Designing a nanobody against a bacterial aldolase

The target is a bacterial 2,4-dihydroxyhept-2-ene-1,7-dioic acid aldolase, or possibly one domain of it. The binder is a 120-residue nanobody.

Target sequence: MTETQTLRAVAHVPTAHASKYLQQLCKHFAHKIPATFDEAQGSLAFSLGDCRLTARGGTLELAVSSPDAAALAQLEDVVARHLVRFAFREELAIDWQAA

Starting nanobody: QVQLQESGGGLVQPGGSLRLSCAASGFILSNDMSYWVRQAPEKGLEWVSTIEEPPDITYYKDSVKGRFTVSRDNAKNTLYLQMNSLKPEDAAQYYCAAFVRKRRHGRQYRGQGTQVTVSS

Predicted structure:
């Protein structure tokens, strides 16, 4: 077993609809990948890596991880693009930071 | 600075056609996802169509499939919405929008809109 370097990124997305978007994202992917979620937390197991979602106090936190930098960037993009599709009524800002 | 400027709206008869344009500046349109939304009186914003960065996968709201076509001219940095077989329910203020990414920072932007009116 090679030691896996897990690369991580987090985005804190300000929105009054954090729980709504969390559930929409998780419901969308639940038919395609392993997913668990409720109104406050979610977990999505992509082939690219993992995504955890937390809806808290007017913020949707998106935390992604992957052993590969290219896969991490792709996962950031997949999550952000789908969020934006559900959040078309807002002008969201999604800023990923290495964690 | 990012700007989106819609044009091409106007008055059209039912069954007519219009082509909306959205000129983008401050970013390269083909690097990002862009889309059209609309707002009719007494309604909220409604998604209409999306075009992704290459290979340019497109998506449409069911009620406009087969009548509307979204496209992008990369040389002009311009997004289009061709609207055919227009119906009174298509009358709305139409906005183009984009999710602009710079490295790991993404922002949604929306233009000021262009009005489409379908007269009986």

The target site comprises a helical face (E76, D77, A80, R81, V84, R85), a loop from F88 to E91, and a strand from L92 to I94 that leads into D95 and W96. Numbering is sequential along each chain and follows no antibody scheme.

All structures and binding outcomes here are computer predictions, not measurements. Every swap is made in the binder, on the running best. At first this is the starting nanobody, which the model cannot place on the target with confidence.

1. Given E52→R and E53→H in CDR2 and R101→I in CDR3, the model expects diminished binding. Neither this variant nor its parent has a reliable pose, so contacts cannot explain the difference. The starting design stays.

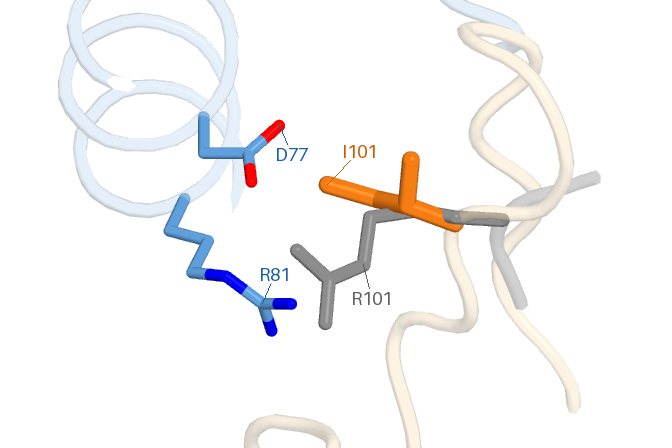
R101→I beside target D77 and R81, with the old side chain gray, the new one orange and target residues blue. Only one of the repeated predictions is pictured each time, with dashes for its possible hydrogen bonds; the discussion ignores those that don't recur across predictions.

2. Compared with the running best, the binder carrying Q108→T in CDR3 shows a large gain in predicted affinity. A defined pose emerges: T108 rests against target V84, pairs its backbone with that of target L92, and makes a further hydrogen bond to the L92 backbone. Its short, hydroxyl-bearing side chain plausibly helps seat CDR3 along the target strand. The swap is carried forward.

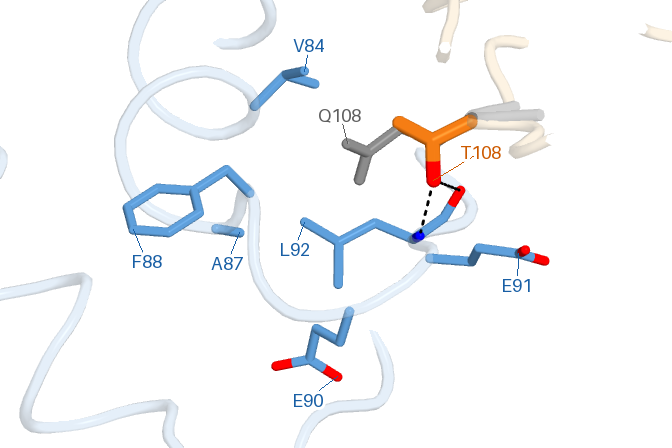
Q108→T with target V84, F88, E91 and L92.

3. What M33→W in CDR1 and R104→I and R107→F in CDR3 produce is far weaker predicted binding, with no dependable pose. In the running best, M33 contacts target R81 and V84, and R107 grazes target L92 and A93. R104 forms a salt bridge with target E76 and meets target W96 through packing and a backbone hydrogen bond. Isoleucine cannot keep that bridge, which may contribute. The variant is discarded.

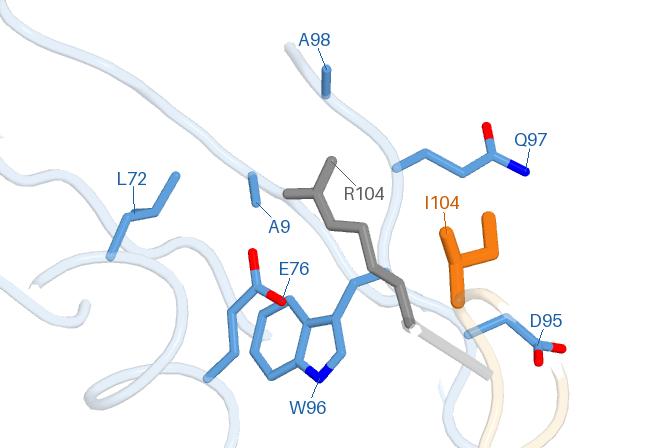
R104→I laid onto the earlier pose, near target E76, D95 and W96.

4. The model's verdict on E52→K, F99→Y and R107→I is sharply reduced binding. The pose becomes uncertain, and the swaps are dropped. Beforehand, E52 pairs with target R81, and F99 in CDR3 covers a hydrophobic patch of target A80, V84 and I94. Lysine might repel that arginine, but the three effects cannot be separated.

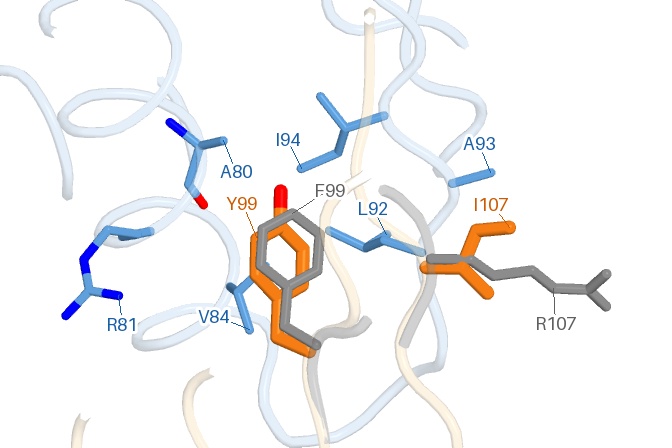
F99→Y and R107→I laid onto the earlier pose, near target A80, V84, A93 and I94.

5. With R101→K, R107→E and T108→F, predicted affinity sinks far below the running best, which stays. No clear pose remains. R101 normally bridges to target D77, and lysine keeps the necessary charge. The likelier causes are a bulky ring in place of T108 and an added acid near an already acidic stretch of the target.

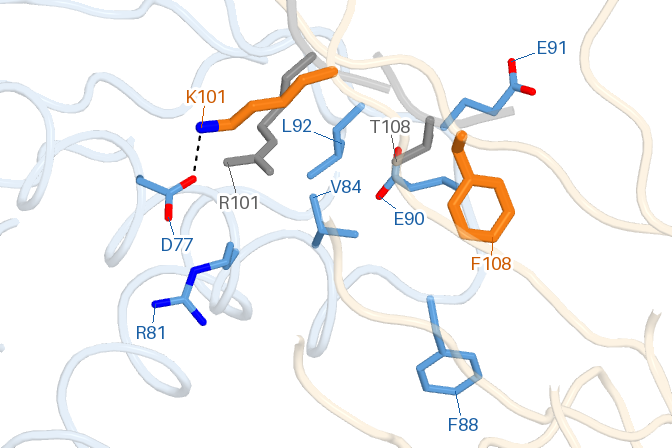
T108→F and R101→K with target D77, R81, V84 and L92.

6. Taken together, M33→W, Y35→F and E53→N appear to disfavor binding in the model. W33 contacts target D77, A80 and R81 but leaves V84, while F35 keeps target V84 and loses F88. N53 escapes the like charge of target D77 but forfeits a salt bridge to target R81. Elsewhere, F99 loses target A80, and T108 trades target V84 for E91. The lost packing and charge pairing may outweigh the gains, and nothing is kept.

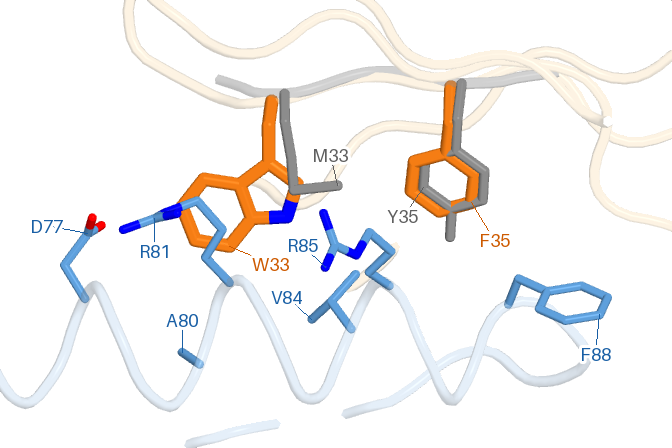
M33→W and Y35→F with target A80, R81, V84 and F88.

7. Given Y109→F in CDR3, the model expects essentially unaltered binding. Either ring only brushes target E91, suggesting that the hydroxyl matters little, although binder Y35 loses its contact with target F88. Y109 stays.

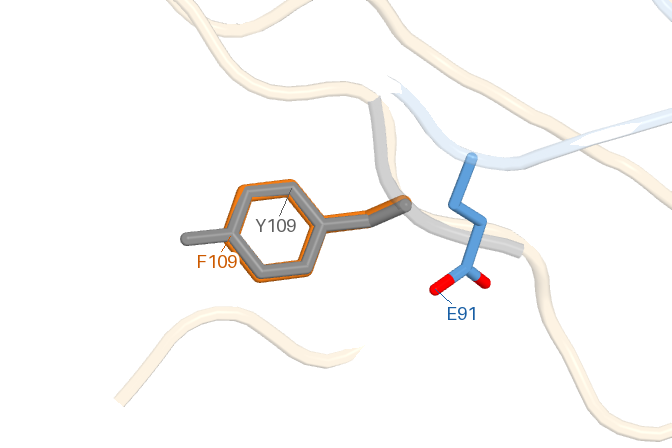
Y109→F beside target E91.

8. Compared with the running best, the binder carrying R104→M, R107→Q and T108→I shows a large loss of predicted affinity. It cannot be placed reliably and is set aside. Methionine lacks the charge that pairs with target E76, and isoleucine keeps threonine's branching but has no hydroxyl to offer target L92. Either loss could matter.

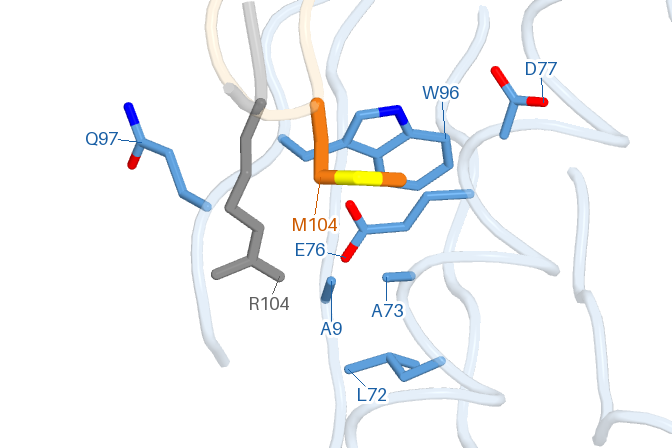
R104→M laid onto the earlier pose, near target E76, D77 and W96.

9. What F99→M, T108→I and Y109→M produce is much weaker modelled binding, again without a settled pose. A flexible chain replaces the ring that covers target A80, V84 and I94. Sharing T108→I with the previous variant casts suspicion on that swap without isolating it. The running best stands.

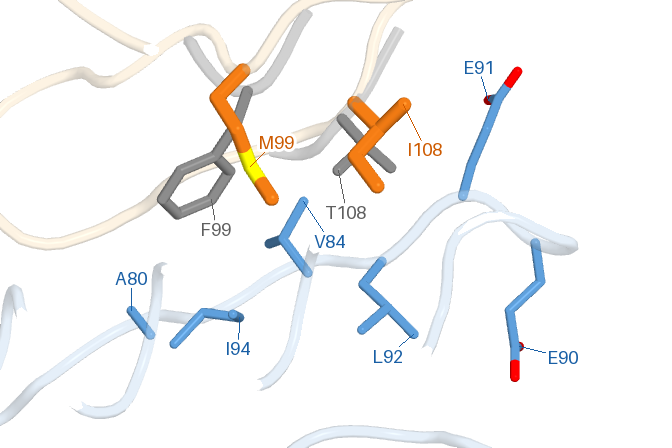
T108→I and F99→M laid onto the earlier pose, near target A80, V84, L92 and I94.

10. The computed verdict on R107→F is reduced binding. Phenylalanine packs against target A93, which arginine scarcely reaches, so the contacts alone do not explain the loss. Positive charge may be useful near target D95. R107 is retained.

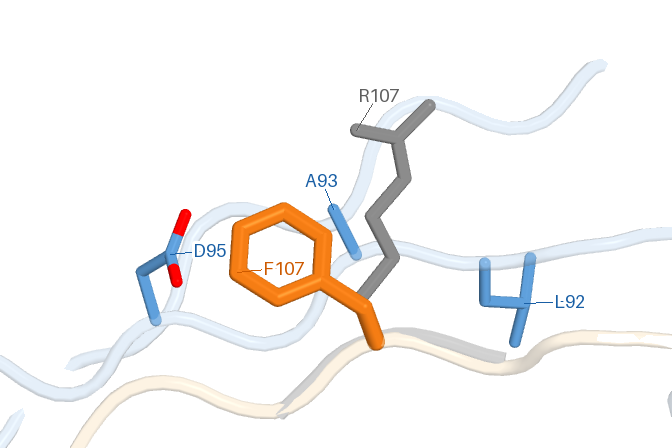
R107→F with target L92, A93 and D95.

11. The T108→R variant's predicted affinity falls far below the running best. The pose in which threonine meets target V84 and L92 is no longer found with confidence. A long, charged side chain probably suits this close approach to the strand poorly. T108 stays.

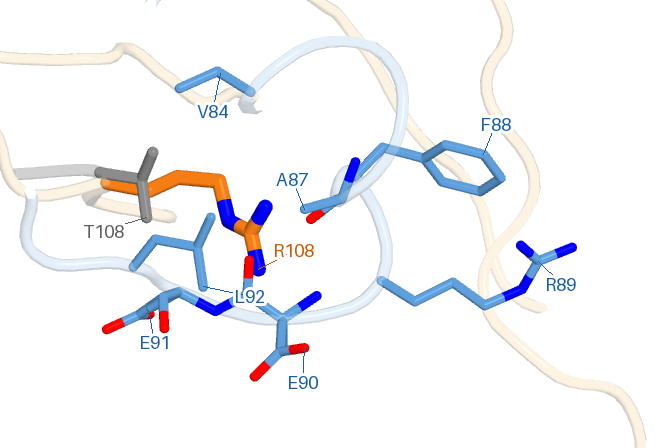
T108→R laid onto the earlier pose, near target V84, F88, E91 and L92.

12. Taken together, D56→G in CDR2 and R101→K and H105→N in CDR3 appear to favor binding in the model. Position 56 has no lasting target contact before or after. K101 keeps the salt bridge to target D77 without arginine's close approach to the like-charged target R81. N105 still lies against target D95 but redirects its hydrogen bond from that residue to the target W96 backbone, while binder R104 loses its backbone bond there. Reduced repulsion is a plausible benefit, though no swap is isolated. All three are carried forward.

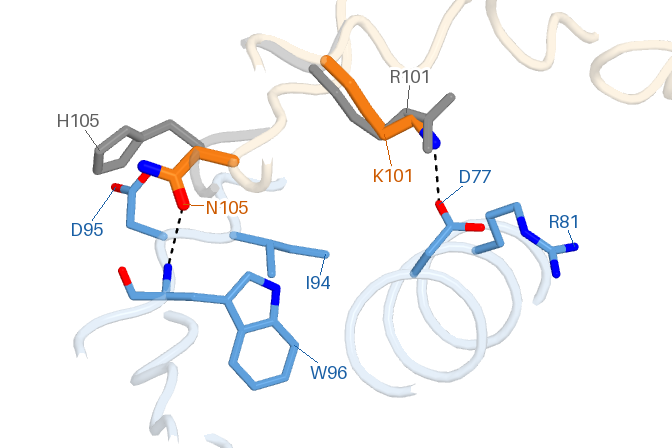
H105→N and R101→K with target D77, R81, D95 and W96.

13. Given M33→L, I57→P and R104→H, the model expects diminished binding. M33 now lies against target V84 and R85, whereas leucine contacts target R81. Position 57 in CDR2 makes no steady contact either way. H104 touches target A73 and E76, but a hydrogen bond replaces the E76 salt bridge, and packing against target W96 disappears. That trade may account for the loss, and the variant is dropped.

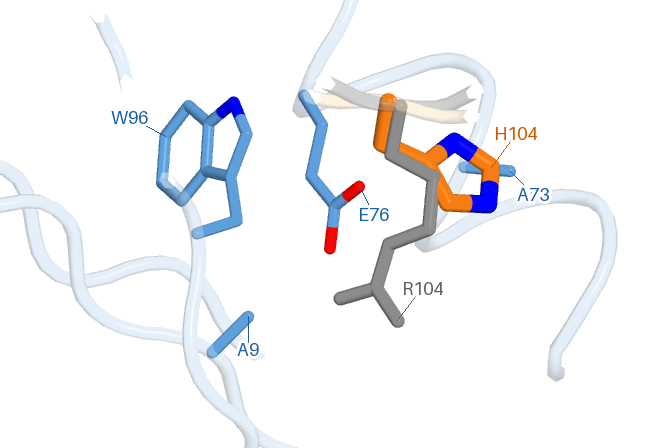
R104→H with target A73, E76 and W96.

14. Compared with the running best, the binder carrying M33→L, S34→M and E53→P shows little change in predicted affinity. L33 and P53 both lean on target R81, and position 34 stays out of contact. Proline gives up the salt bridge to target R81 but also removes a negative charge near target D77, effects that may cancel. Binder R104 regains its bond to the target W96 backbone as binder N105 loses its own. The swaps are not kept, but tolerance of L33 here points toward the other two swaps in variant 13.

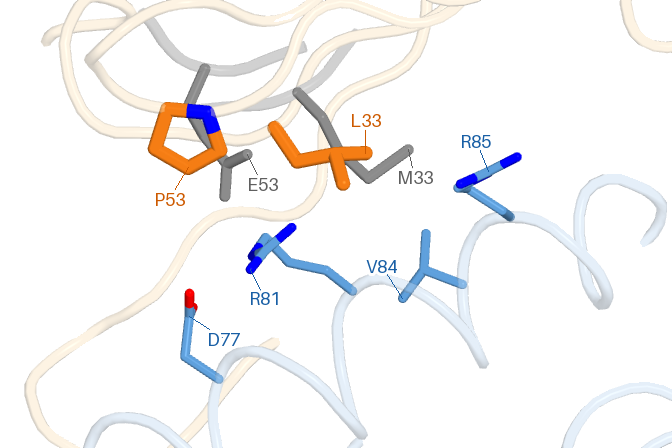
M33→L and E53→P with target D77, R81, V84 and R85.

15. What L29→V in CDR1 produces is essentially unaltered predicted binding. Neither side chain steadily contacts the target, and L29 stays.

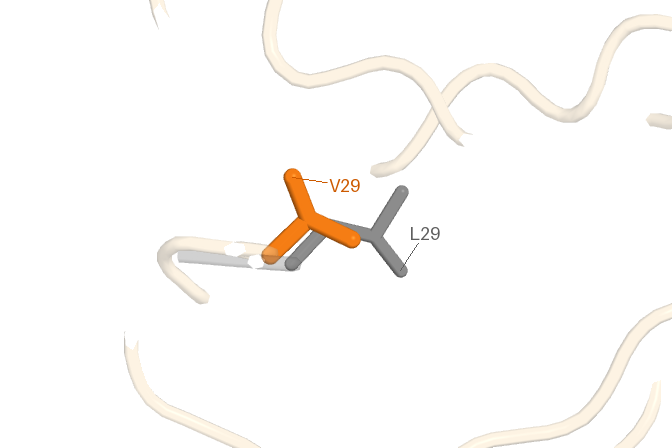
L29→V, with no target residue close enough to be drawn.

16. The model's verdict on E53→P, F99→Y and T108→Q is roughly unchanged binding. P53 loses target R81, while Y99 covers the same patch as phenylalanine. Q108 preserves the contacts with target V84 and L92, adding packing against target E91 and a hydrogen bond to the target A87 backbone. Binder R110 gains a salt bridge to target E91, while R107 loses one to target D95 and Y35 leaves target V84. Glutamine, the starting residue at 108, is thus tolerated here, so threonine's advantage seems to depend on context. The running best stands.

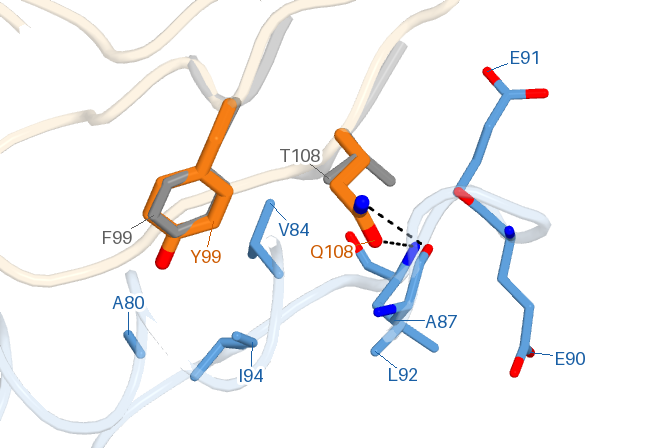
T108→Q and F99→Y with target V84, A87, E91, L92 and I94.

17. With F99→I, N105→V and R107→M, expected affinity drops far below the running best, and no trustworthy pose remains. The swaps remove the ring over the hydrophobic patch, the amide that bonds to target W96, and the charge that pairs with target D95. Any of these losses may contribute, and the variant is discarded.

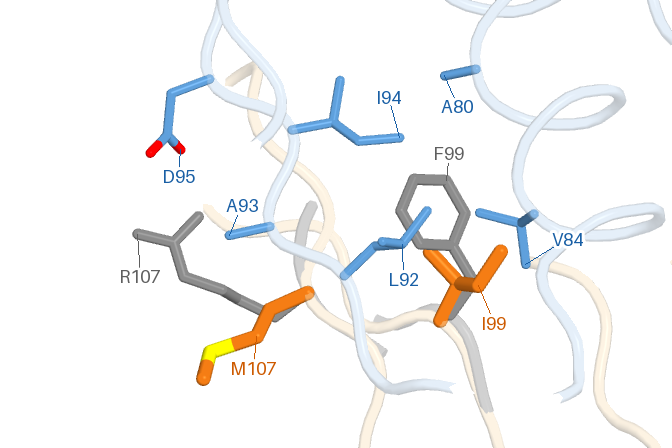
F99→I and R107→M laid onto the earlier pose, near target V84, A93, I94 and D95.

The overall best is variant 12, carrying D56→G, R101→K, H105→N and Q108→T. It is predicted to bind far better than the start, through an interface modelled with moderate confidence.

Final nanobody: QVQLQESGGGLVQPGGSLRLSCAASGFILSNDMSYWVRQAPEKGLEWVSTIEEPPGITYYKDSVKGRFTVSRDNAKNTLYLQMNSLKPEDAAQYYCAAFVKKRRNGRTYRGQGTQVTVSS

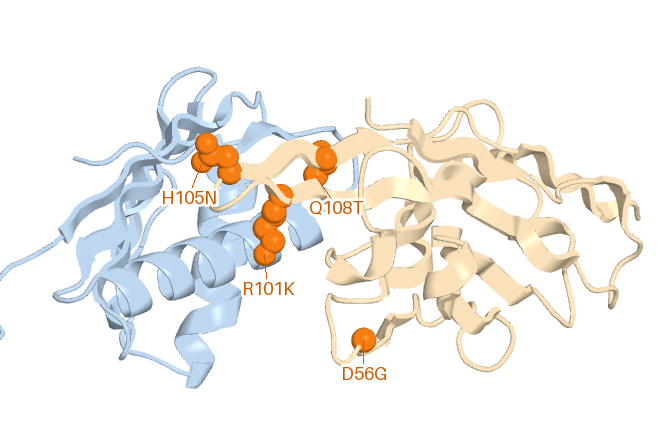
The final complex, with the target pale blue, the binder pale orange and side chains that differ from the start as orange spheres.

The predictions favor a CDR3 that runs along the target strand, with binder G106 and T108 pairing backbone to backbone with target I94 and L92. Position 108 suits a neutral hydrogen-bonding side chain: threonine or, in one context, glutamine. Positive charges at binder 101, 104 and 107 complement target D77, E76 and D95, while N105 reaches the target W96 backbone. An aromatic ring at binder 99 covers target A80, V84 and I94. Binder M33 and Y35 add packing around target V84, and Y35 joins framework V37 and W47 against target F88. Binder positions 29, 53 and 109 appear more forgiving.

Single swaps argue against arginine at 108 and phenylalanine at 107. Combined swaps suggest, less firmly, avoiding hydrophobic residues at 108, loss of charge at 104 and loss of the ring at 99.